Nanobody mutations against the Stress responsive A/B Barrel Domain

Target, the Stress responsive A/B Barrel Domain: MIKHIVMWTLKEKAEGASKKENIAKMKAMLESLEDKIEEIKAFEVGVNYNDSKAAHDLLLYSEFEDKDALARYQVHPDHVKVAEFVRAVTEDRAVVDYQL

Starting nanobody, numbered sequentially along the chain: EVQVVESGGGLVQPGGSLRLSCAASGFTSSFDNIAMGWYRQAPGNQHERVAIIGGGVATYYPDSVKGRFTISRDNAKNTGYLQMNSLKSEDTAVYYCATEDLYSPHYDNAYWGQGTQVTVSS

The two are predicted to dock like this:
Amino acid sequence: MIKHIVMWTLKEKAEGASKKENIAKMKAMLESLEDKIEEIKAFEVGVNYNDSKAAHDLLLYSEFEDKDALARYQVHPDHVKVAEFVRAVTEDRAVVDYQL
Amino acid sequence: EVQVVESGGGLVQPGGSLRLSCAASGFTSSFDNIAMGWYRQAPGNQHERVAIIGGGVATYYPDSVKGRFTISRDNAKNTGYLQMNSLKSEDTAVYYCATEDLYSPHYDNAYWGQGTQVTVSS
């Protein structure tokens, strides 16, 4: 199993909305992918509750069978649509891909 | 700076073949993390994605070209290719290559070439 972990920090304002509004919309859009992309084996979107200098705003935890499945997910048409919104509202992201 | 340059367009008869090339340069990330796609636009139409390839062998094709078009890449040359076989008049369009760093920490925009004309005509 490949673990694909992404953390984001969102812009304070983007797409005509506040950070809080965009966090909720981004979470919903990401969660919509689980039923559309068969490669997804596990998928969890978490919103950070603890405000700190090291905090990110939300996290994706995801699992894929192998590296090829992750690659198919990343170029899937539905993922590309969600990524367009994510790009518009995101300040920074961090990514960890690992396998046990 | 990131540069994307297409080549290989031209005039071809129905049933013929063409191979388009997409040379990408100026990325600071490994080319393995760069997605490459081919898009086309005929006059009066929107852009249509006709192929995309991720960092590995993962590819996607719409039904309109599936089985006729094949995207590939040579990571050592930072170059992508679109092999177009069994060409039809409806494949006539300007073809664009677009690239994106899938792991950019600040989300760069996709980088597009200037396009190459493909004309399928008797």

Nothing was measured experimentally; all structures and binding effects were computational predictions.

1. With Y107->I, predicted binding came out far weaker than for the starting design. In the binder's CDR3, Y107 had hydrogen-bonded to target W8 and R93 and packed against both, as well as V86, R87 and T90. The mutant could not be placed reliably, plausibly because isoleucine lacked both the broad ring and the hydroxyl.

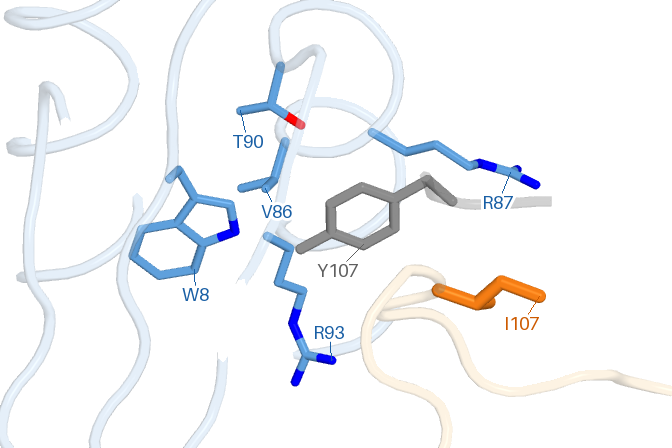
Y107->I, with the old side chain gray, the new one orange, and target W8, V86, R87, T90 and R93 blue. In every panel, a dashed line is a polar contact in that particular model; the discussion ignores those that don't recur across predictions.

2. The computed effect of Y107->S on binding was strongly detrimental. No dependable binding geometry emerged. Serine kept a hydroxyl but was probably too short to reach the tyrosine's partners or fill the space between them.

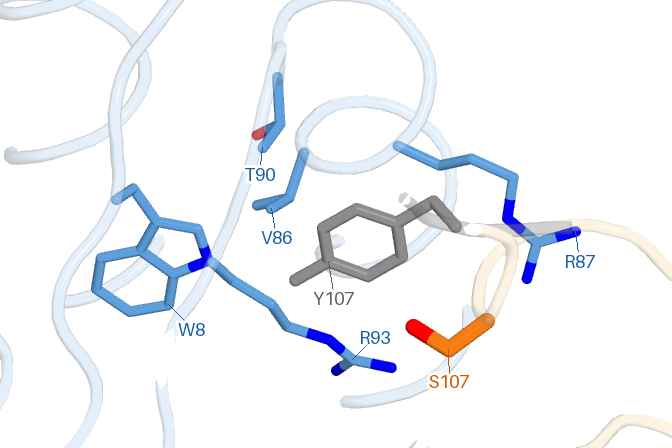
Y107->S, overlaid on the earlier pose, with target W8, V86, R87, T90 and R93.

3. In silico, the S104->G mutant's affinity fell far below that of the starting design. S104 in CDR3 had hydrogen-bonded through its backbone to target R93, and the mutant's position was uncertain. Glycine could in principle make the same bond, so the cost may have come from a more flexible loop.

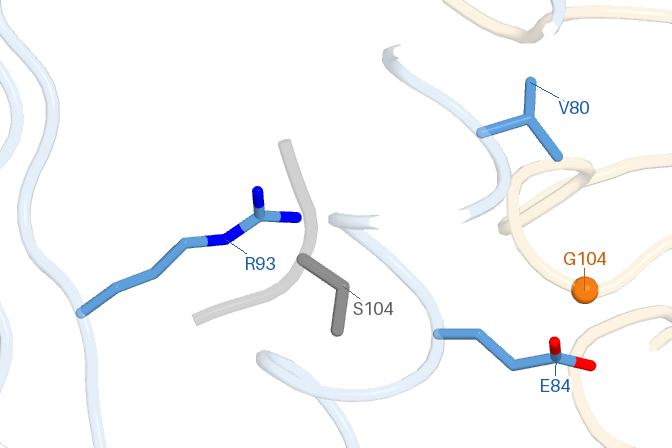
S104->G, overlaid on the earlier pose, with target V80, E84 and R93.

4. With L102->M, modelled binding came out much weaker. L102 in CDR3 had rested against target Q74 while its backbone bonded to R93. Methionine was also hydrophobic but gave no reliable complex, suggesting that leucine's compact, branched shape mattered.

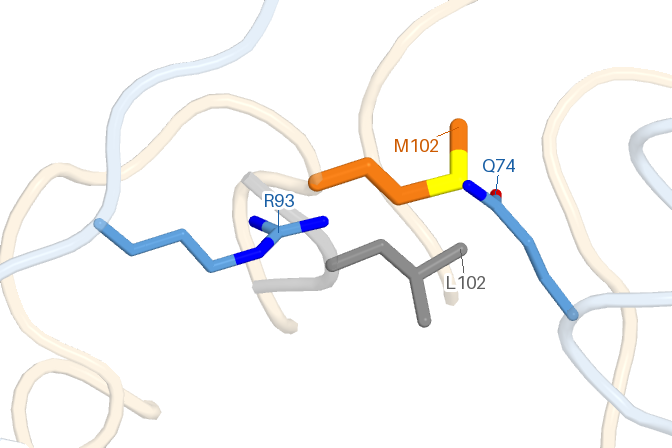
L102->M beside target Q74 and R93.

5. The predicted effect of I52->L on binding was neutral. Both side chains at this CDR2 position packed against V75 on a target helix, which apparently accepted either hydrophobic shape. The starting design remained the best so far.

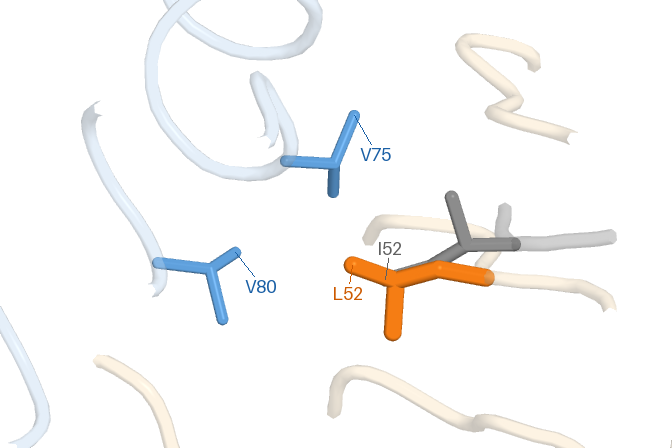
I52->L beside target V75 and V80.

6. In silico, the G56->R mutant's affinity improved over the starting design. Neither residue at this CDR2 position touched the target consistently, although binder Y60 gained packing against target R72. Direct contacts at position 56 therefore did not explain the gain. The mutation was carried forward.

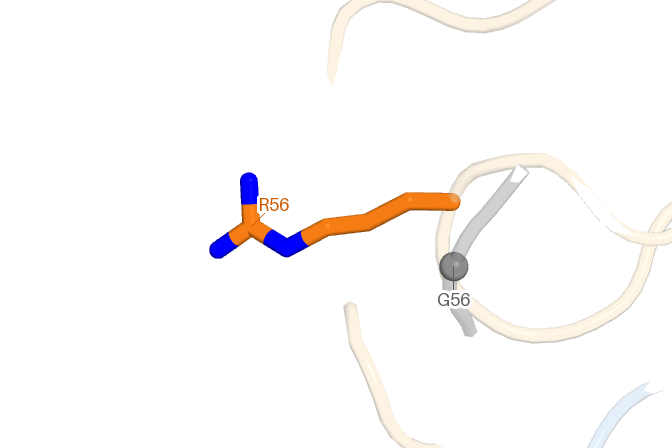
G56->R, with no target residue near enough to draw.

7. With I53->N, predicted binding came out far weaker than for the best design so far. I53 in CDR2 had only grazed target V75, yet the mutant had no trustworthy placement. The isoleucine may have supported the loop's own structure in a way polar asparagine could not.

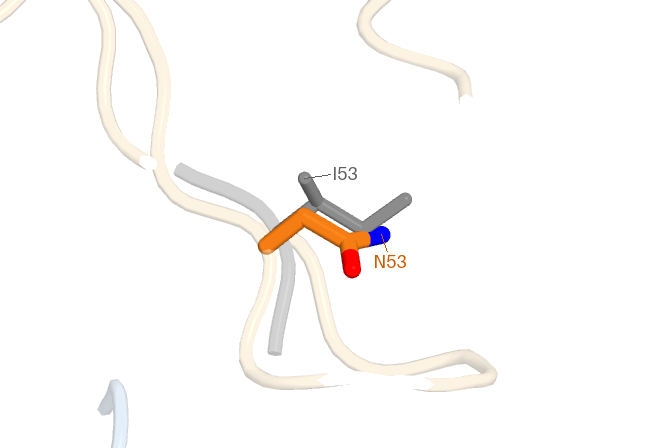
I53->N, with no target residue near enough to draw.

8. The modelled effect of L102->E on binding was severely detrimental. A carboxylate replaced the hydrocarbon that had packed against target Q74, and no convincing complex formed. Burying a charge could have been costly, but the earlier methionine result pointed to a need for leucine's shape as well.

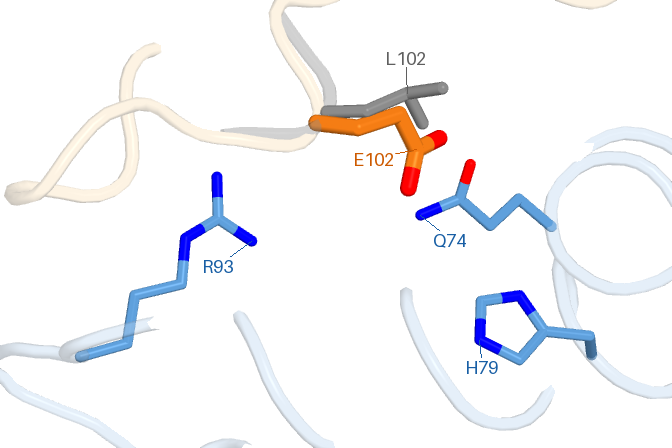
L102->E beside target Q74, H79 and R93.

9. For the double mutant D101->I and Y103->W, computed affinity declined sharply. In CDR3, the D101 backbone had bonded to target R93, while Y103 had hydrogen-bonded to target Q74 and D97 and packed against them and V95. Tryptophan added bulk and removed the hydroxyl, but without a reliable structure or single mutants, neither mutation could be blamed alone.

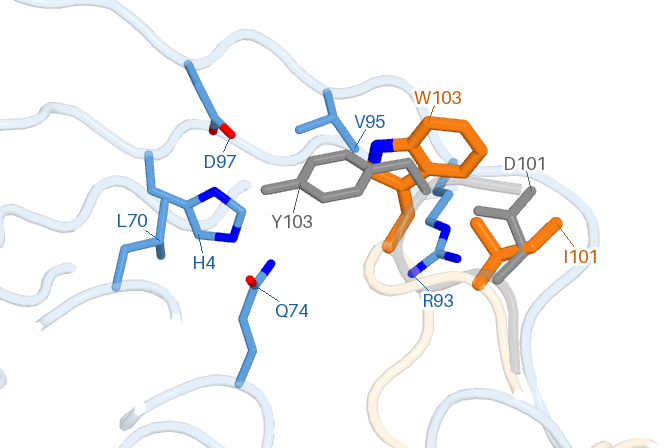
D101->I and Y103->W, overlaid on the earlier pose, with target H4, L70, Q74, R93, V95 and D97.

10. With A35->S, predicted binding came out about equal to the best design so far. This CDR1 position lost its marginal contact with target V75. Packing of binder Y60 on target R72 and binder Y103 on target Q74 also disappeared, at no evident cost. The mutation was not kept.

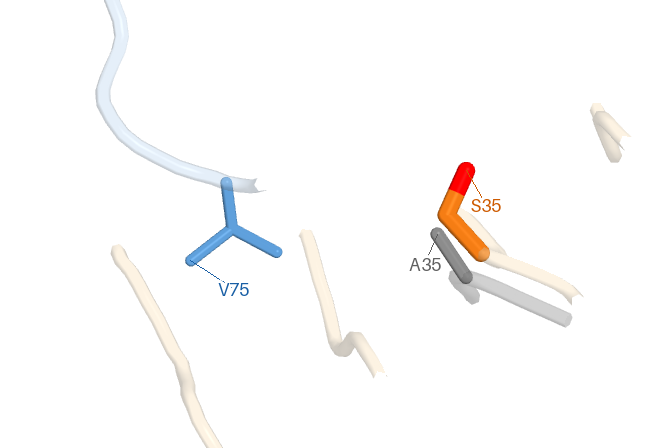
A35->S beside target V75.

11. The computed effect of H106->S on binding was favorable. H106 in CDR3 had hydrogen-bonded to target D92, whereas serine only brushed E91 and D92. However, binder N109 and the Y107 backbone each gained a hydrogen bond to target R87, so the smaller residue may have let the loop settle better. The mutation was carried forward.

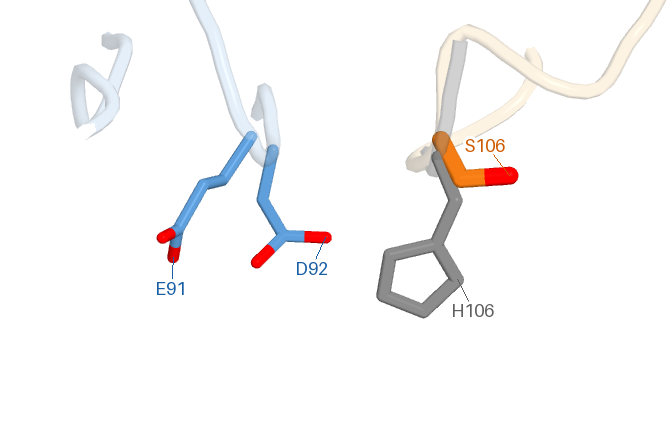
H106->S beside target E91 and D92.

12. In silico, the Y60->E mutant's affinity dropped far below that of the best design so far. Y60 in CDR2 had hydrogen-bonded to the backbone of target R72 and lain across V75, H76 and P77. The mutant could not be positioned with confidence, and charged glutamate was probably a poor cover for this largely nonpolar patch.

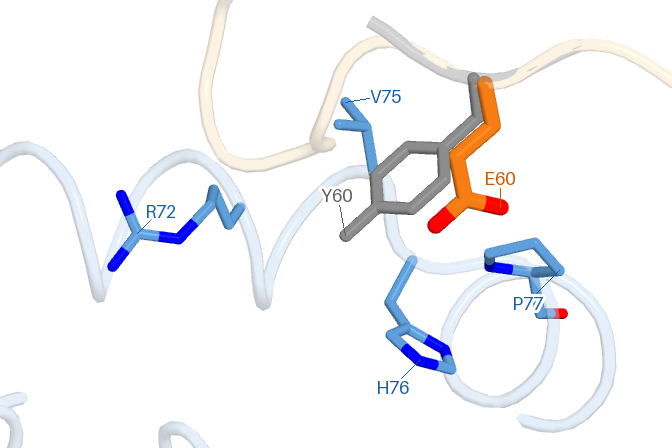
Y60->E, overlaid on the earlier pose, with target R72, V75, H76 and P77.

13. With S104->G and N109->D together, modelled binding came out weaker. G104 kept the backbone bond to target R93, but D109, also in CDR3, lost the hydrogen bond to target R87 despite its complementary charge. Binder Y60 lost contacts with target R72, V75 and H76, and new contacts between binder S106 and target T90 apparently did not compensate. Each mutation's share remained unresolved.

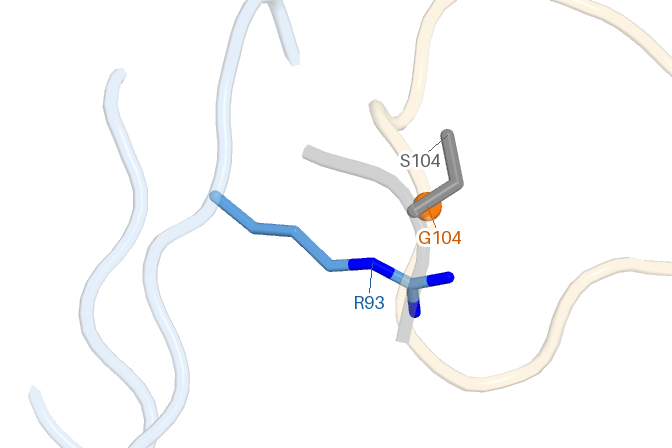
S104->G beside target R93.

14. The predicted effect of D101->L with S104->H was strongly detrimental. Both original residues had made backbone hydrogen bonds to target R93, and the mutant's placement was unreliable. Either new side chain might have distorted the CDR3 shape that presented those bonds.

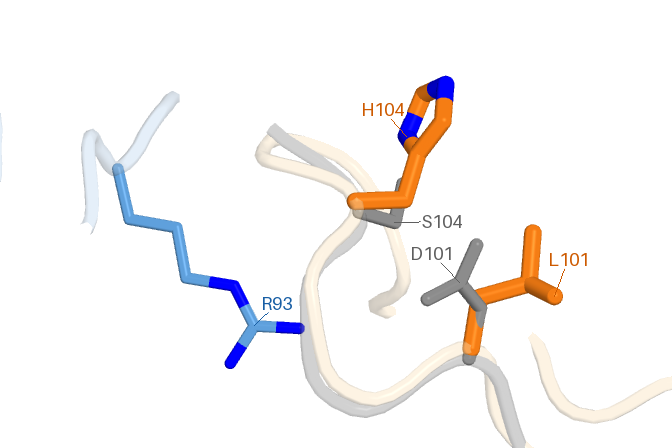
D101->L and S104->H, overlaid on the earlier pose, with target R93.

15. For the mutant combining Y103->H and Y107->M, computed affinity declined. H103 lost the hydrogen bonds to target Q74 and D97 and only skimmed the surface. M107 still packed broadly and made a backbone bond to target E91, but lacked the tyrosine's bonds to W8, R87 and R93. Binder R56 and Y60 also lost contacts. Packing alone seemed insufficient, although the two mutations were not separated.

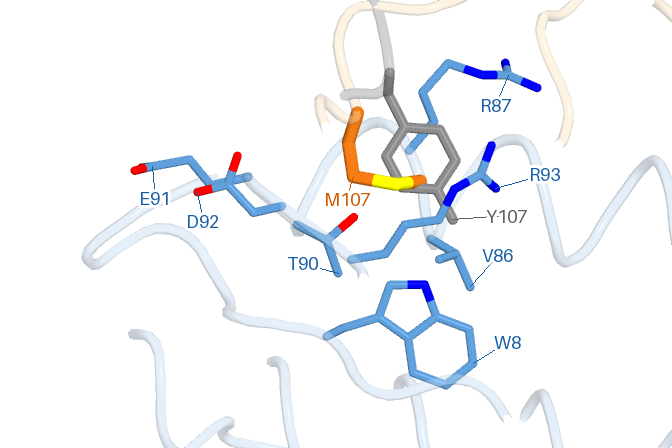
Y107->M among target W8, V86, R87, T90, E91, D92 and R93.

16. With A35->L and A110->R, predicted binding came out stronger than for the best design so far. L35, like alanine, scarcely reached target V75. In CDR3, where A110 had made no stable contact, R110 formed a salt bridge with target E84 and packed against R87 despite their like charges. Binder framework residue R49 also paired with E84, and binder R56 and A58 gained packing, while Y60 and Y103 lost some contacts. Charge pairing was a plausible benefit, but neither mutation was tested alone. Both were carried forward.

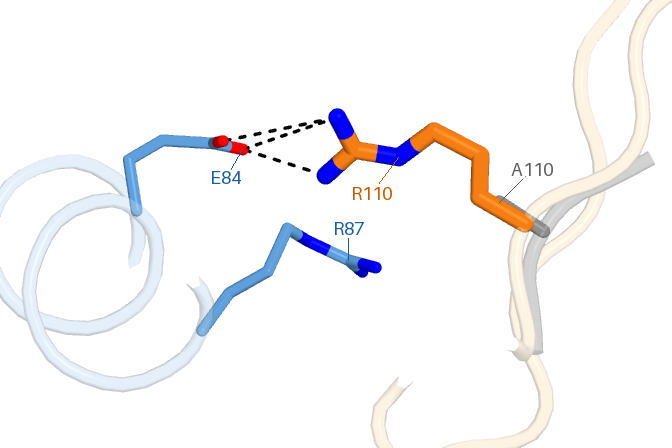
A110->R beside target E84 and R87.

17. The modelled effect of S104->G in this new background was severely detrimental. Its backbone bond to target R93 survived, but binder P105 lost its own bond to R93, and binder Y107 lost its hydrogen bond and packing with target W8. Gains at target V80 and T90 did not make up for this. As in mutants 3 and 13, glycine may have loosened the loop.

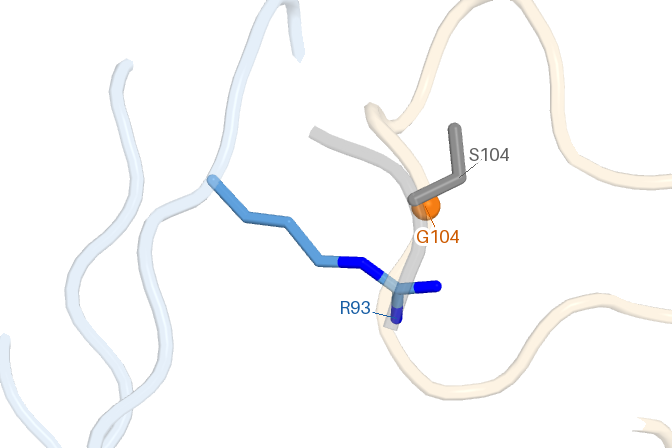
S104->G beside target R93.

18. In silico, the A58->K mutant's affinity declined steeply. A58 in CDR2 had nestled against target A71, R72 and V75. Lysine traded V75 for target D68 and brought a positive charge close to R72, while binder R56 lost its packing on D68. Repulsion and crowding were likely causes.

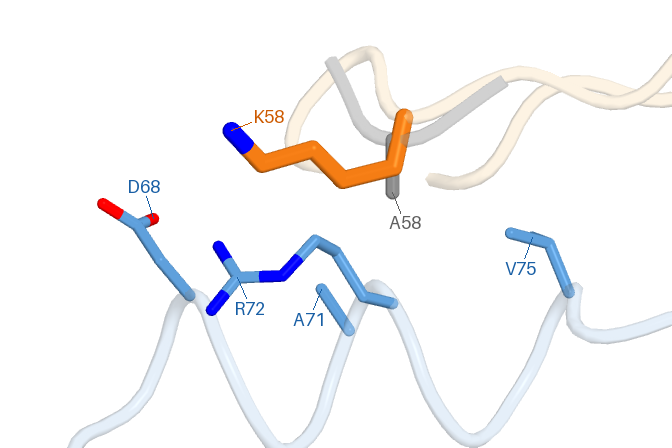
A58->K beside target D68, A71, R72 and V75.

19. With L102->W and P105->R, predicted binding came out far weaker than for the best design so far. Both CDR3 positions kept their backbone bonds to target R93. W102 added packing on target H79 and V80, and R105 added a salt bridge to target D92, although binder I52 lost contact with V75. These contacts did not explain so large a decline; tryptophan's bulk or the loss of proline's rigidity may have contributed.

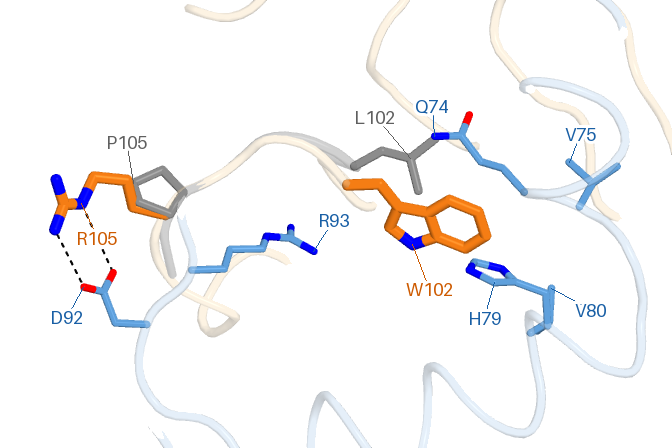
L102->W and P105->R with target Q74, V75, H79, V80, D92 and R93.

The best design overall carried A35->L, G56->R, H106->S and A110->R. Its predicted binding was far better than that of the start, and its interface was modelled with moderate confidence. In this model, binder R56 packed against target K67, D68 and A71 and formed a salt bridge with D68.

Final nanobody: EVQVVESGGGLVQPGGSLRLSCAASGFTSSFDNILMGWYRQAPGNQHERVAIIGGRVATYYPDSVKGRFTISRDNAKNTGYLQMNSLKSEDTAVYYCATEDLYSPSYDNRYWGQGTQVTVSS

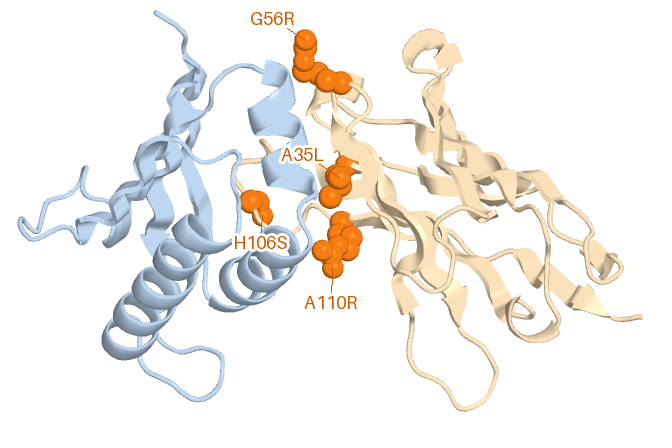
The final complex, with the target pale blue, the binder pale orange, and side chains that differ from the start as orange spheres.

The predictions favored a binder whose CDR3 backbone bonded to target R93 through D101, L102, S104 and P105, flanked by two tyrosines: Y103 toward target Q74 and D97, and Y107 toward target W8 and R93. They preferred leucine at 102 and serine at 104 and 106, with binder E100 and N109 engaging target R87. Around target V75, they favored an aliphatic residue at binder position 52, a small one at 58 and an aromatic one at 60, with isoleucine retained at 53. Arginines at 56 and 110, the latter tested only alongside L35, complemented target D68 and E84. The predictions disfavored glycine at 104, replacement of L102 or the interface tyrosines, lysine near target R72, and the bulky W102 and R105 pair, even though that pair added contacts.